Mutating a minibinder against an Actinomycetes metal-dependent phosphohydrolase

Target, a metal-dependent phosphohydrolase from Actinomycetes: MSTPTRATYRMMSEGTAEDYALISRAEEKNNAGLVPRVLSLVEALDDGEQAYPISRLDHSLQSATRAYDDGRSVEYVVAALLHDIGDTYAPHAHGAFAAAVLAPYVSERMAWIVKVHPEFQQYYYAPHMGGVRDARERYRDHPWFDDCVEFCERYDQNCFDSRFSHRPLEFFRPMVEEVFAREPWTAVP

Starting binder: MKRREISAKEAQELAAEWQGEEDPAVALARLVLAGEQYSPESNQYLVWEDNKFYLVEEDEDDQ

Here is the predicted structure of the unmutated complex.
Amino acid sequence: MSTPTRATYRMMSEGTAEDYALISRAEEKNNAGLVPRVLSLVEALDDGEQAYPISRLDHSLQSATRAYDDGRSVEYVVAALLHDIGDTYAPHAHGAFAAAVLAPYVSERMAWIVKVHPEFQQYYYAPHMGGVRDARERYRDHPWFDDCVEFCERYDQNCFDSRFSHRPLEFFRPMVEEVFAREPWTAVP
Amino acid sequence: MKRREISAKEAQELAAEWQGEEDPAVALARLVLAGEQYSPESNQYLVWEDNKFYLVEEDEDDQ
């Protein structure tokens, strides 16, 4: 008799402990590809038309390098590295995409900063493009408002300098591995 | 088994539908984190591989 390779339920509420043990073992095997998949999202930022002074990949490496040089935590450096990974596949919601990737593995505060950072960034460019500079003000009373201002001021809007010598992606790989090795949804009290 | 490349837009719509997720960007992020996602109702897989999305269908003859 061969051991089943798939759960047999039609809805999750009907699944047995054996069904969920099968699913858990399959997920453990798939987790070996997690960090490579995350790094592929960062590398994909180099694709497509590039009109900025530096590529989106170089921008992300500059953001992470500046955070690292400032002595920010490993999770803050990784969040800076990943903050724009939604640009490739979800450009209308790139903050929500990046936050969803990070949220199982970082603090709620860090995920929130990444989620809303696109609205905070309008402060710096909207006066020049006729947009809404003050989009961020709807968050004025949020307890992490100043944290997102700091993230954007120090690690996003100023990260288009072609003269800046950023660290290579491989420098950050061990930090990405550290963050994504955490137990999901249990490392963030 | 038949495999066709699909757009990121199509992938996020299917992923959101299969997950019951209201936010397509969140659904797409979950697909990318998992690498693949299965629908028992349609016997199909969504796959993200080499920075591309695929819909994989199993023919009944392949069972």

All structures and changes in binding described here were predicted by a computer model, and none was measured.

1. L28Q+L33R scored far below the starting design, the first incumbent. In helix 2 of the binder, L28 had rested against target Y89 and F97, while L33 met target L34 and made a backbone hydrogen bond to R37. The mutant could not be placed reliably, probably because polar side chains suited these greasy contacts poorly.

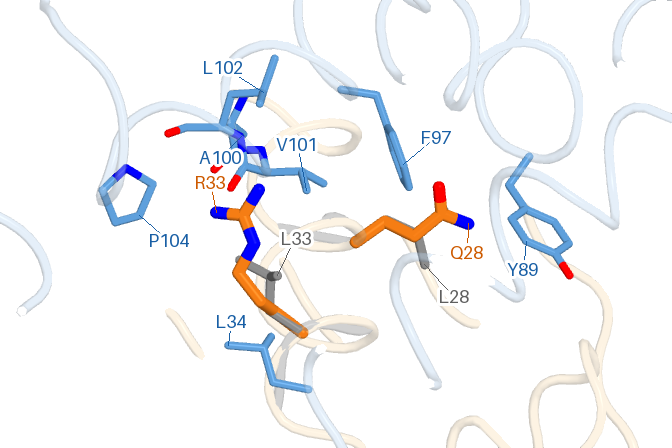
L28Q+L33R overlaid on the incumbent's pose near target L34, Y89 and F97, with old side chains gray, new ones orange and target residues blue. Only one of the repeated predictions is pictured each time, with dashes for its possible hydrogen bonds; some don't hold up in repeat predictions, and the text doesn't count them.

2. L28F+V32I ranked worse than the incumbent. F28 kept the leucine's aromatic partners, and I32 added target F97 to the valine's contacts with L41 and R37. However, binder W48 and N51 both lost their hydrogen bonds to target Y89, so the extra bulk may have disturbed the fit around that tyrosine.

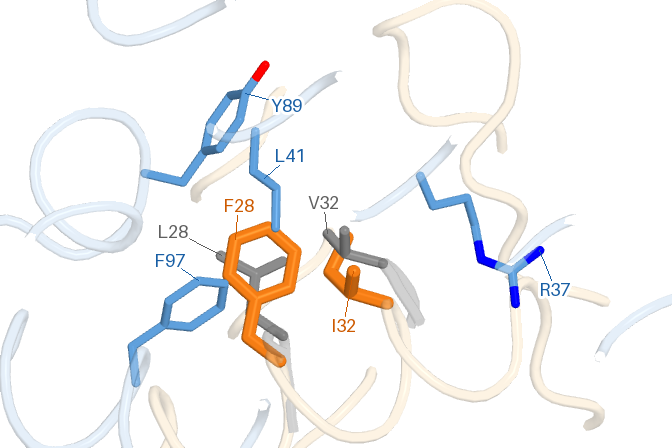
L28F+V32I with target R37, L41, Y89 and F97.

3. A8I+F53Y was strongly disfavored by the calculation. Binder A8, in helix 1, and F53, in strand 4, had both leaned on target Y89, and the mutant had no dependable binding pose. A branched side chain or an added hydroxyl could have crowded that ring, but the two were not tested apart.

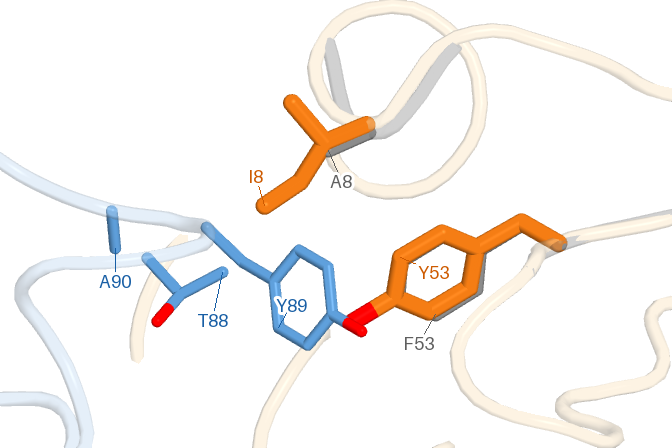
A8I+F53Y overlaid on the incumbent's pose, beside target T88, Y89 and A90.

4. A29I+L33A ranked far worse, and the model settled on no clear complex. Binder A29 had sat against target F97, where isoleucine may have been too large. Alanine at 33, meanwhile, removed most of the side chain that had met target L34.

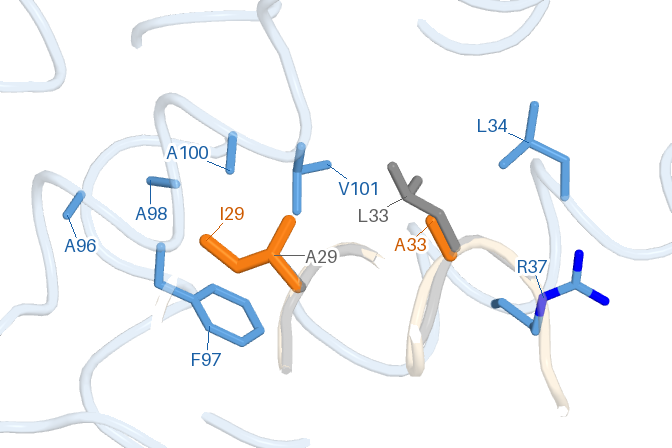
A29I+L33A overlaid on the incumbent's pose, near target L34, R37 and F97.

5. D23E+L33M scored above the starting design and became the incumbent. M33 kept the contact with target L34 and the backbone bond to R37, and also reached V38, V101 and F180. A long, flexible, nonpolar side chain seemed well suited to that hydrophobic pocket. In the binder's loop, E23 only grazed target A96 and K115, so methionine was the likelier contributor, though it was not isolated.

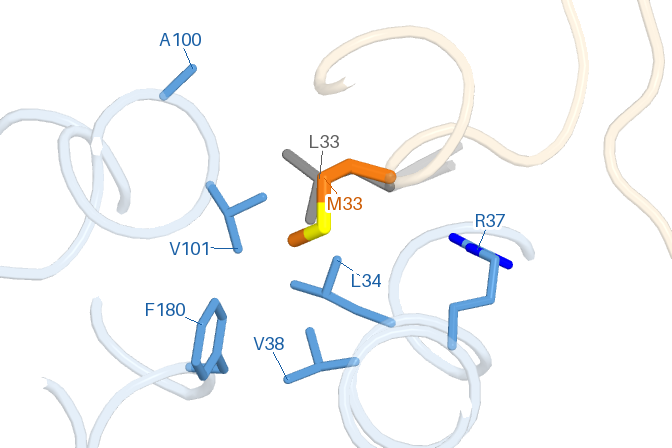
L33M among target L34, R37, V38, V101 and F180.

6. With E23D+A29I, the score fell far below the incumbent's, and no trustworthy pose emerged. E23D merely restored the starting residue at the edge of the interface. Suspicion therefore fell on A29I, shared with mutant 4, which suggested little spare room against target F97.

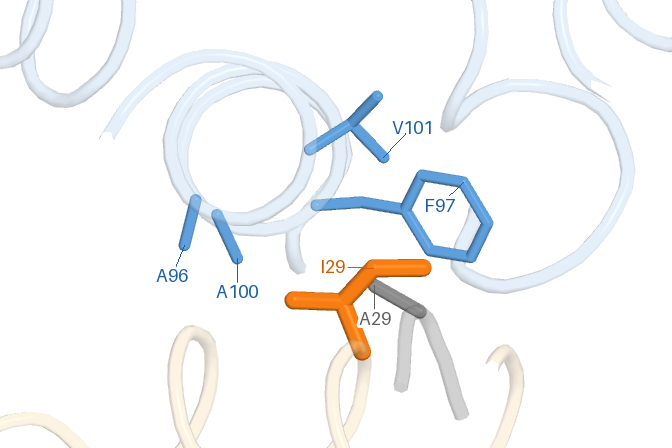
A29I with target A96, F97, A100 and V101.

7. A34V+Y45T ranked about level with the incumbent and was not kept. Binder A34 had only brushed target N30 and R37, whereas V34 made a backbone hydrogen bond to R37. On strand 3, T45 gave up the tyrosine's hydrogen bond and packing with target R6, although binder Y38 came into contact with that arginine. M33 also lost target V38 and F180, so gains and losses may have cancelled.

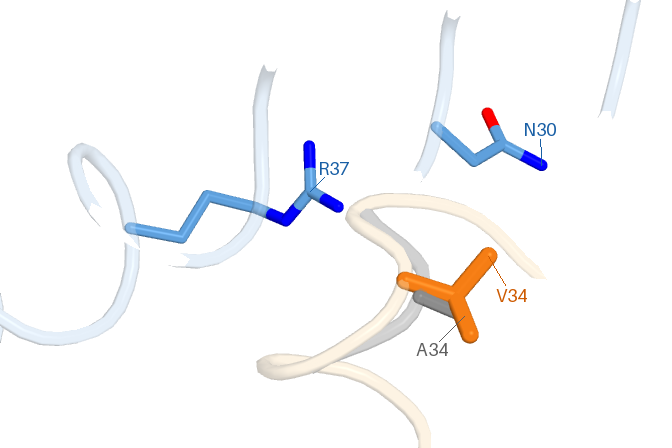
A34V beside target N30 and R37.

8. The calculation heavily disfavored A25M+Y45E, leaving its placement on the target uncertain. Binder A25, in helix 2, had lightly touched target A90, A93 and F97, a space that methionine may have overfilled. Glutamate at 45 offered a complementary charge for target R6 but removed the ring that had lain against it.

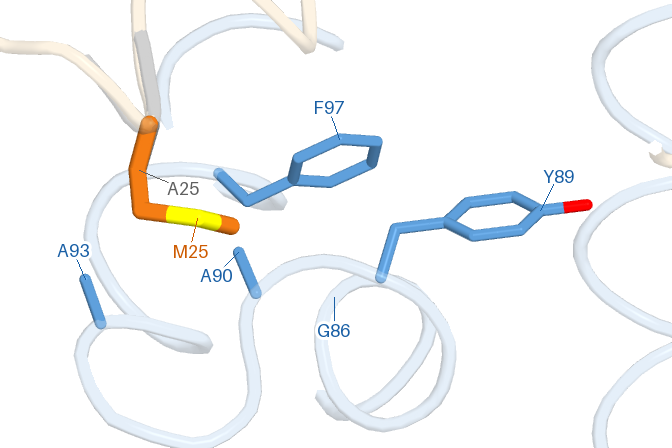
A25M overlaid on the incumbent's pose, near target A90, A93 and F97.

9. A34D+F53H scored far below the incumbent and gave no credible pose. Aspartate at 34 might have paired with nearby target R37, but a charge is costly to bury without a well-placed partner. Histidine at 53 also offered target Y89 a smaller, more polar ring than phenylalanine had. Either could have been responsible.

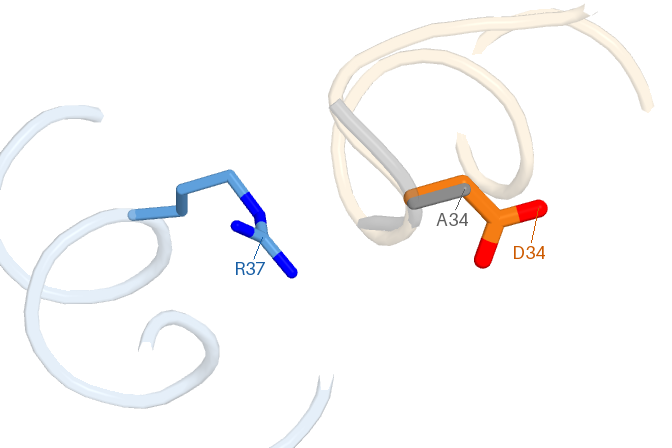
A34D overlaid on the incumbent's pose, next to target R37.

10. L28H+K52R ranked far worse, with no reliable docking. Binder K52, on strand 4, had made no lasting contact with the target, and arginine preserved its charge. The more plausible cause was losing the leucine's nonpolar fit against target Y89 and F97.

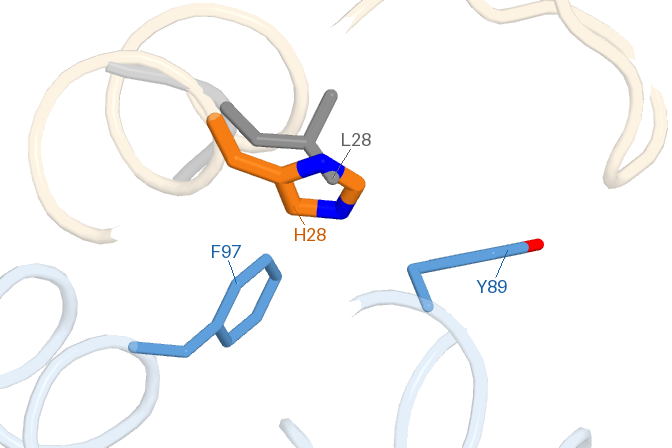
L28H overlaid on the incumbent's pose, with target Y89 and F97.

11. E23D+W48L came out far below the incumbent. On strand 3, W48 had covered target R37, L41 and Y89 and hydrogen-bonded to Y89, while leucine hardly reached the tyrosine. Binder V32 also lost its backbone bond to R37. D23 made no steady contact, but E23 had made only slight ones, so the missing aromatic surface probably mattered more.

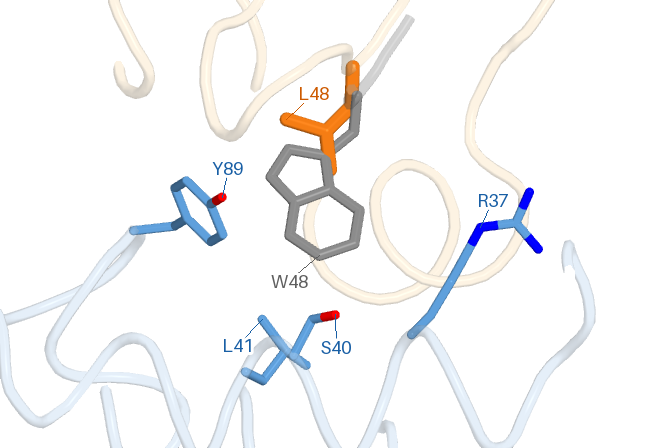
W48L with target R37, S40, L41 and Y89.

12. N51M+E58R was favored by the calculation and became the incumbent. The hydrogen bond from binder loop position 51 to target Y89 used the backbone, so methionine kept it while adding packing against S40 and Y89. E58R exchanged a salt bridge with target R6 for two positive charges close together, which would normally be a cost. The new packing, along with a salt bridge that appeared between binder E23 and target K115, may have outweighed it.

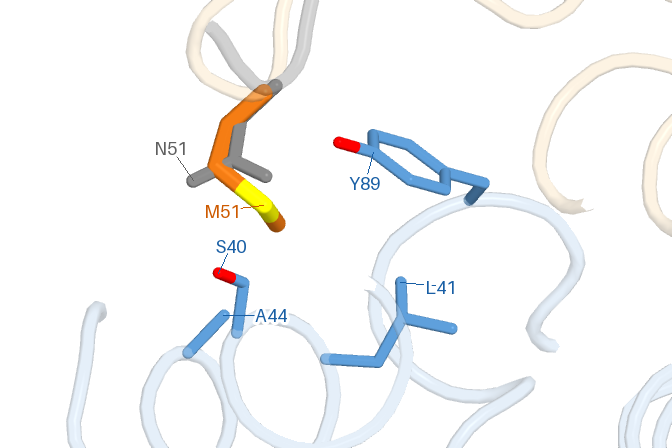
N51M with target S40, L41, A44 and Y89.

13. Y45D+F53W ranked far worse. Locally it looked reasonable: D45 replaced the tyrosine's hydrogen bond to target R6 with a salt bridge, and W53 stayed against target Y89 while adding a hydrogen bond to its backbone. But the binder shifted, with A8 leaving Y89 and V32 losing target L41 and its bond to R37. The larger ring may have forced that move, and the contacts gained apparently did not compensate.

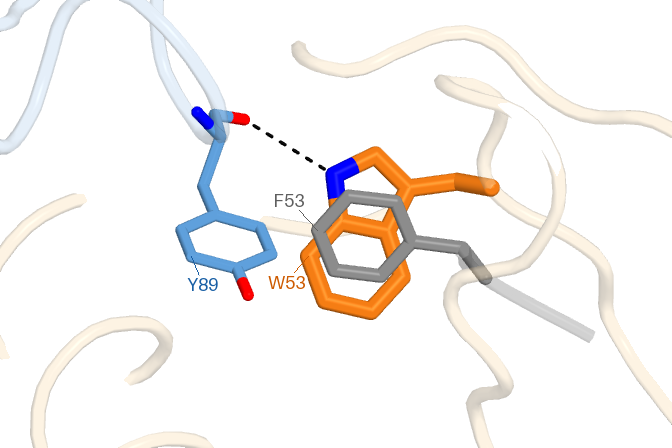
F53W beside target Y89.

14. A25L+L28I was sharply disfavored, and no convincing complex was predicted. Both helix 2 positions stayed hydrophobic, which pointed to shape. Leucine added bulk where binder A25 had skimmed target A90, A93, A96 and F97, and isoleucine moved the branch point of the side chain that had fitted against Y89 and F97.

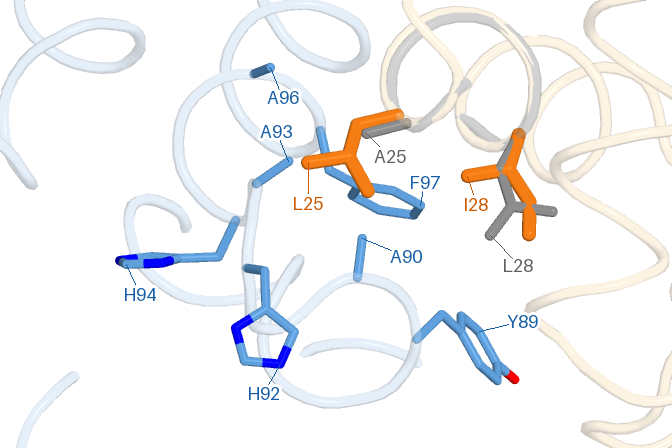
A25L+L28I overlaid on the incumbent's pose, near target Y89, A90, A93, A96 and F97.

15. G35V+W48F scored above the incumbent and replaced it. In the loop after helix 2, glycine had scarcely met target R37, whereas valine lay against both N30 and R37. F48 lost the tryptophan's hydrogen bond to target Y89 but still packed on R37 and Y89, suggesting that the ring mattered more than the bond. Binder M51 also reached target L41, and binder E36 and Y38 gained a salt bridge and a hydrogen bond, respectively, with target R6. The gain could not be assigned to either mutation alone.

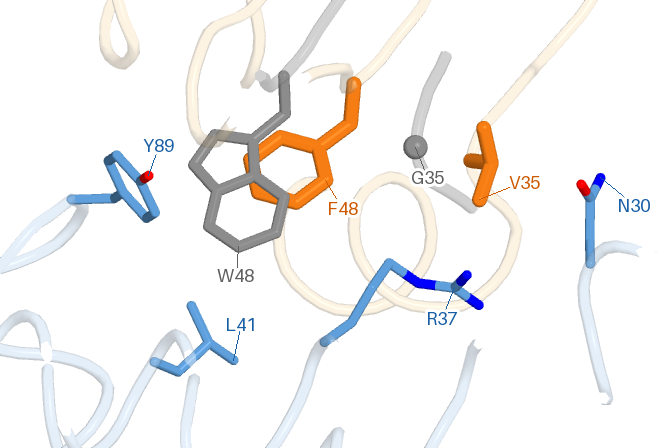
G35V+W48F with target N30, R37, L41 and Y89.

16. E23Q+A25N ranked far worse, and its pose could not be pinned down. Glutamine removed the charge behind binder E23's salt bridge with target K115. Asparagine put a larger, polar group where A25 had packed against target F97, and both changes could have hurt.

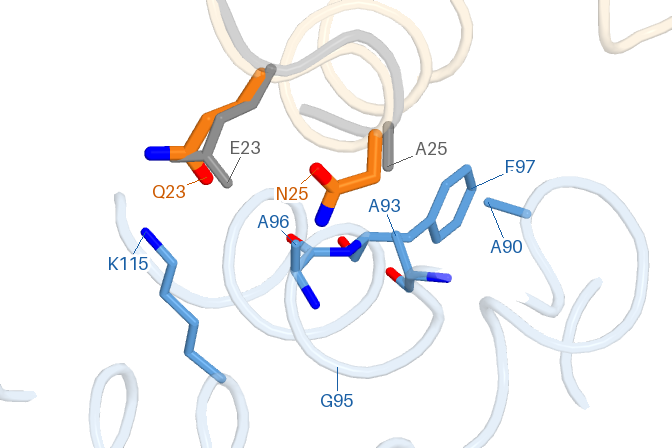
E23Q+A25N overlaid on the incumbent's pose, near target A93, A96, F97 and K115.

The best design was mutant 15, carrying D23E+L33M+G35V+W48F+N51M+E58R. It ranked far better than the start, and its interface was predicted with confidence.

Final binder: MKRREISAKEAQELAAEWQGEEEPAVALARLVMAVEQYSPESNQYLVFEDMKFYLVERDEDDQ

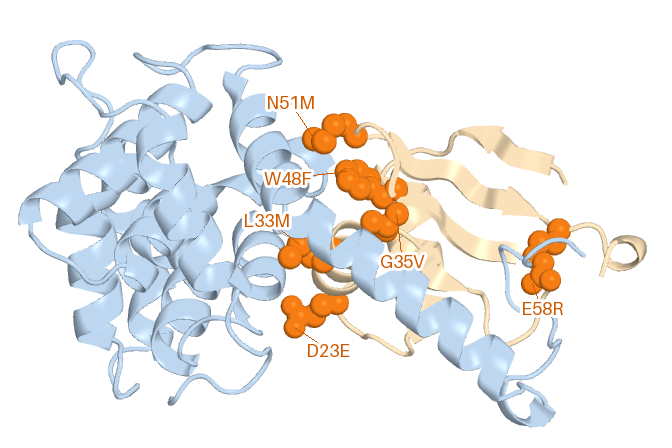
The final complex, with the target pale blue, the binder pale orange and side chains that differ from the start shown as orange spheres.

Overall, the predictions favored a close, nonpolar fit around target Y89 and F97. The binder supplied it with small alanines at 8, 25 and 29, leucine at 28, valine at 32 and phenylalanine at 53. Every mutant that altered one of these ranked worse, though always with a second mutation present. The favored designs instead added hydrophobic reach nearby: methionine at 33 toward target L34, V38, V101 and F180, methionine at 51 toward S40, L41 and Y89, and valine at 35 toward N30 and R37. Position 48 appeared to need an aromatic ring against target R37 and Y89.

At the edges, the best predicted interface paired binder E23 with target K115 and binder E36, Y38 and Y45 with target R6, and it kept backbone bonds from binder 32 and 33 to target R37. R58 was carried along with no separate evidence that it helped. The predictions argued against extra bulk at binder positions 8, 25 and 29, polar residues at 28 or 33, a substitute for phenylalanine at 53, leucine at 48, and acids at 34 or 45, even with a target arginine close by.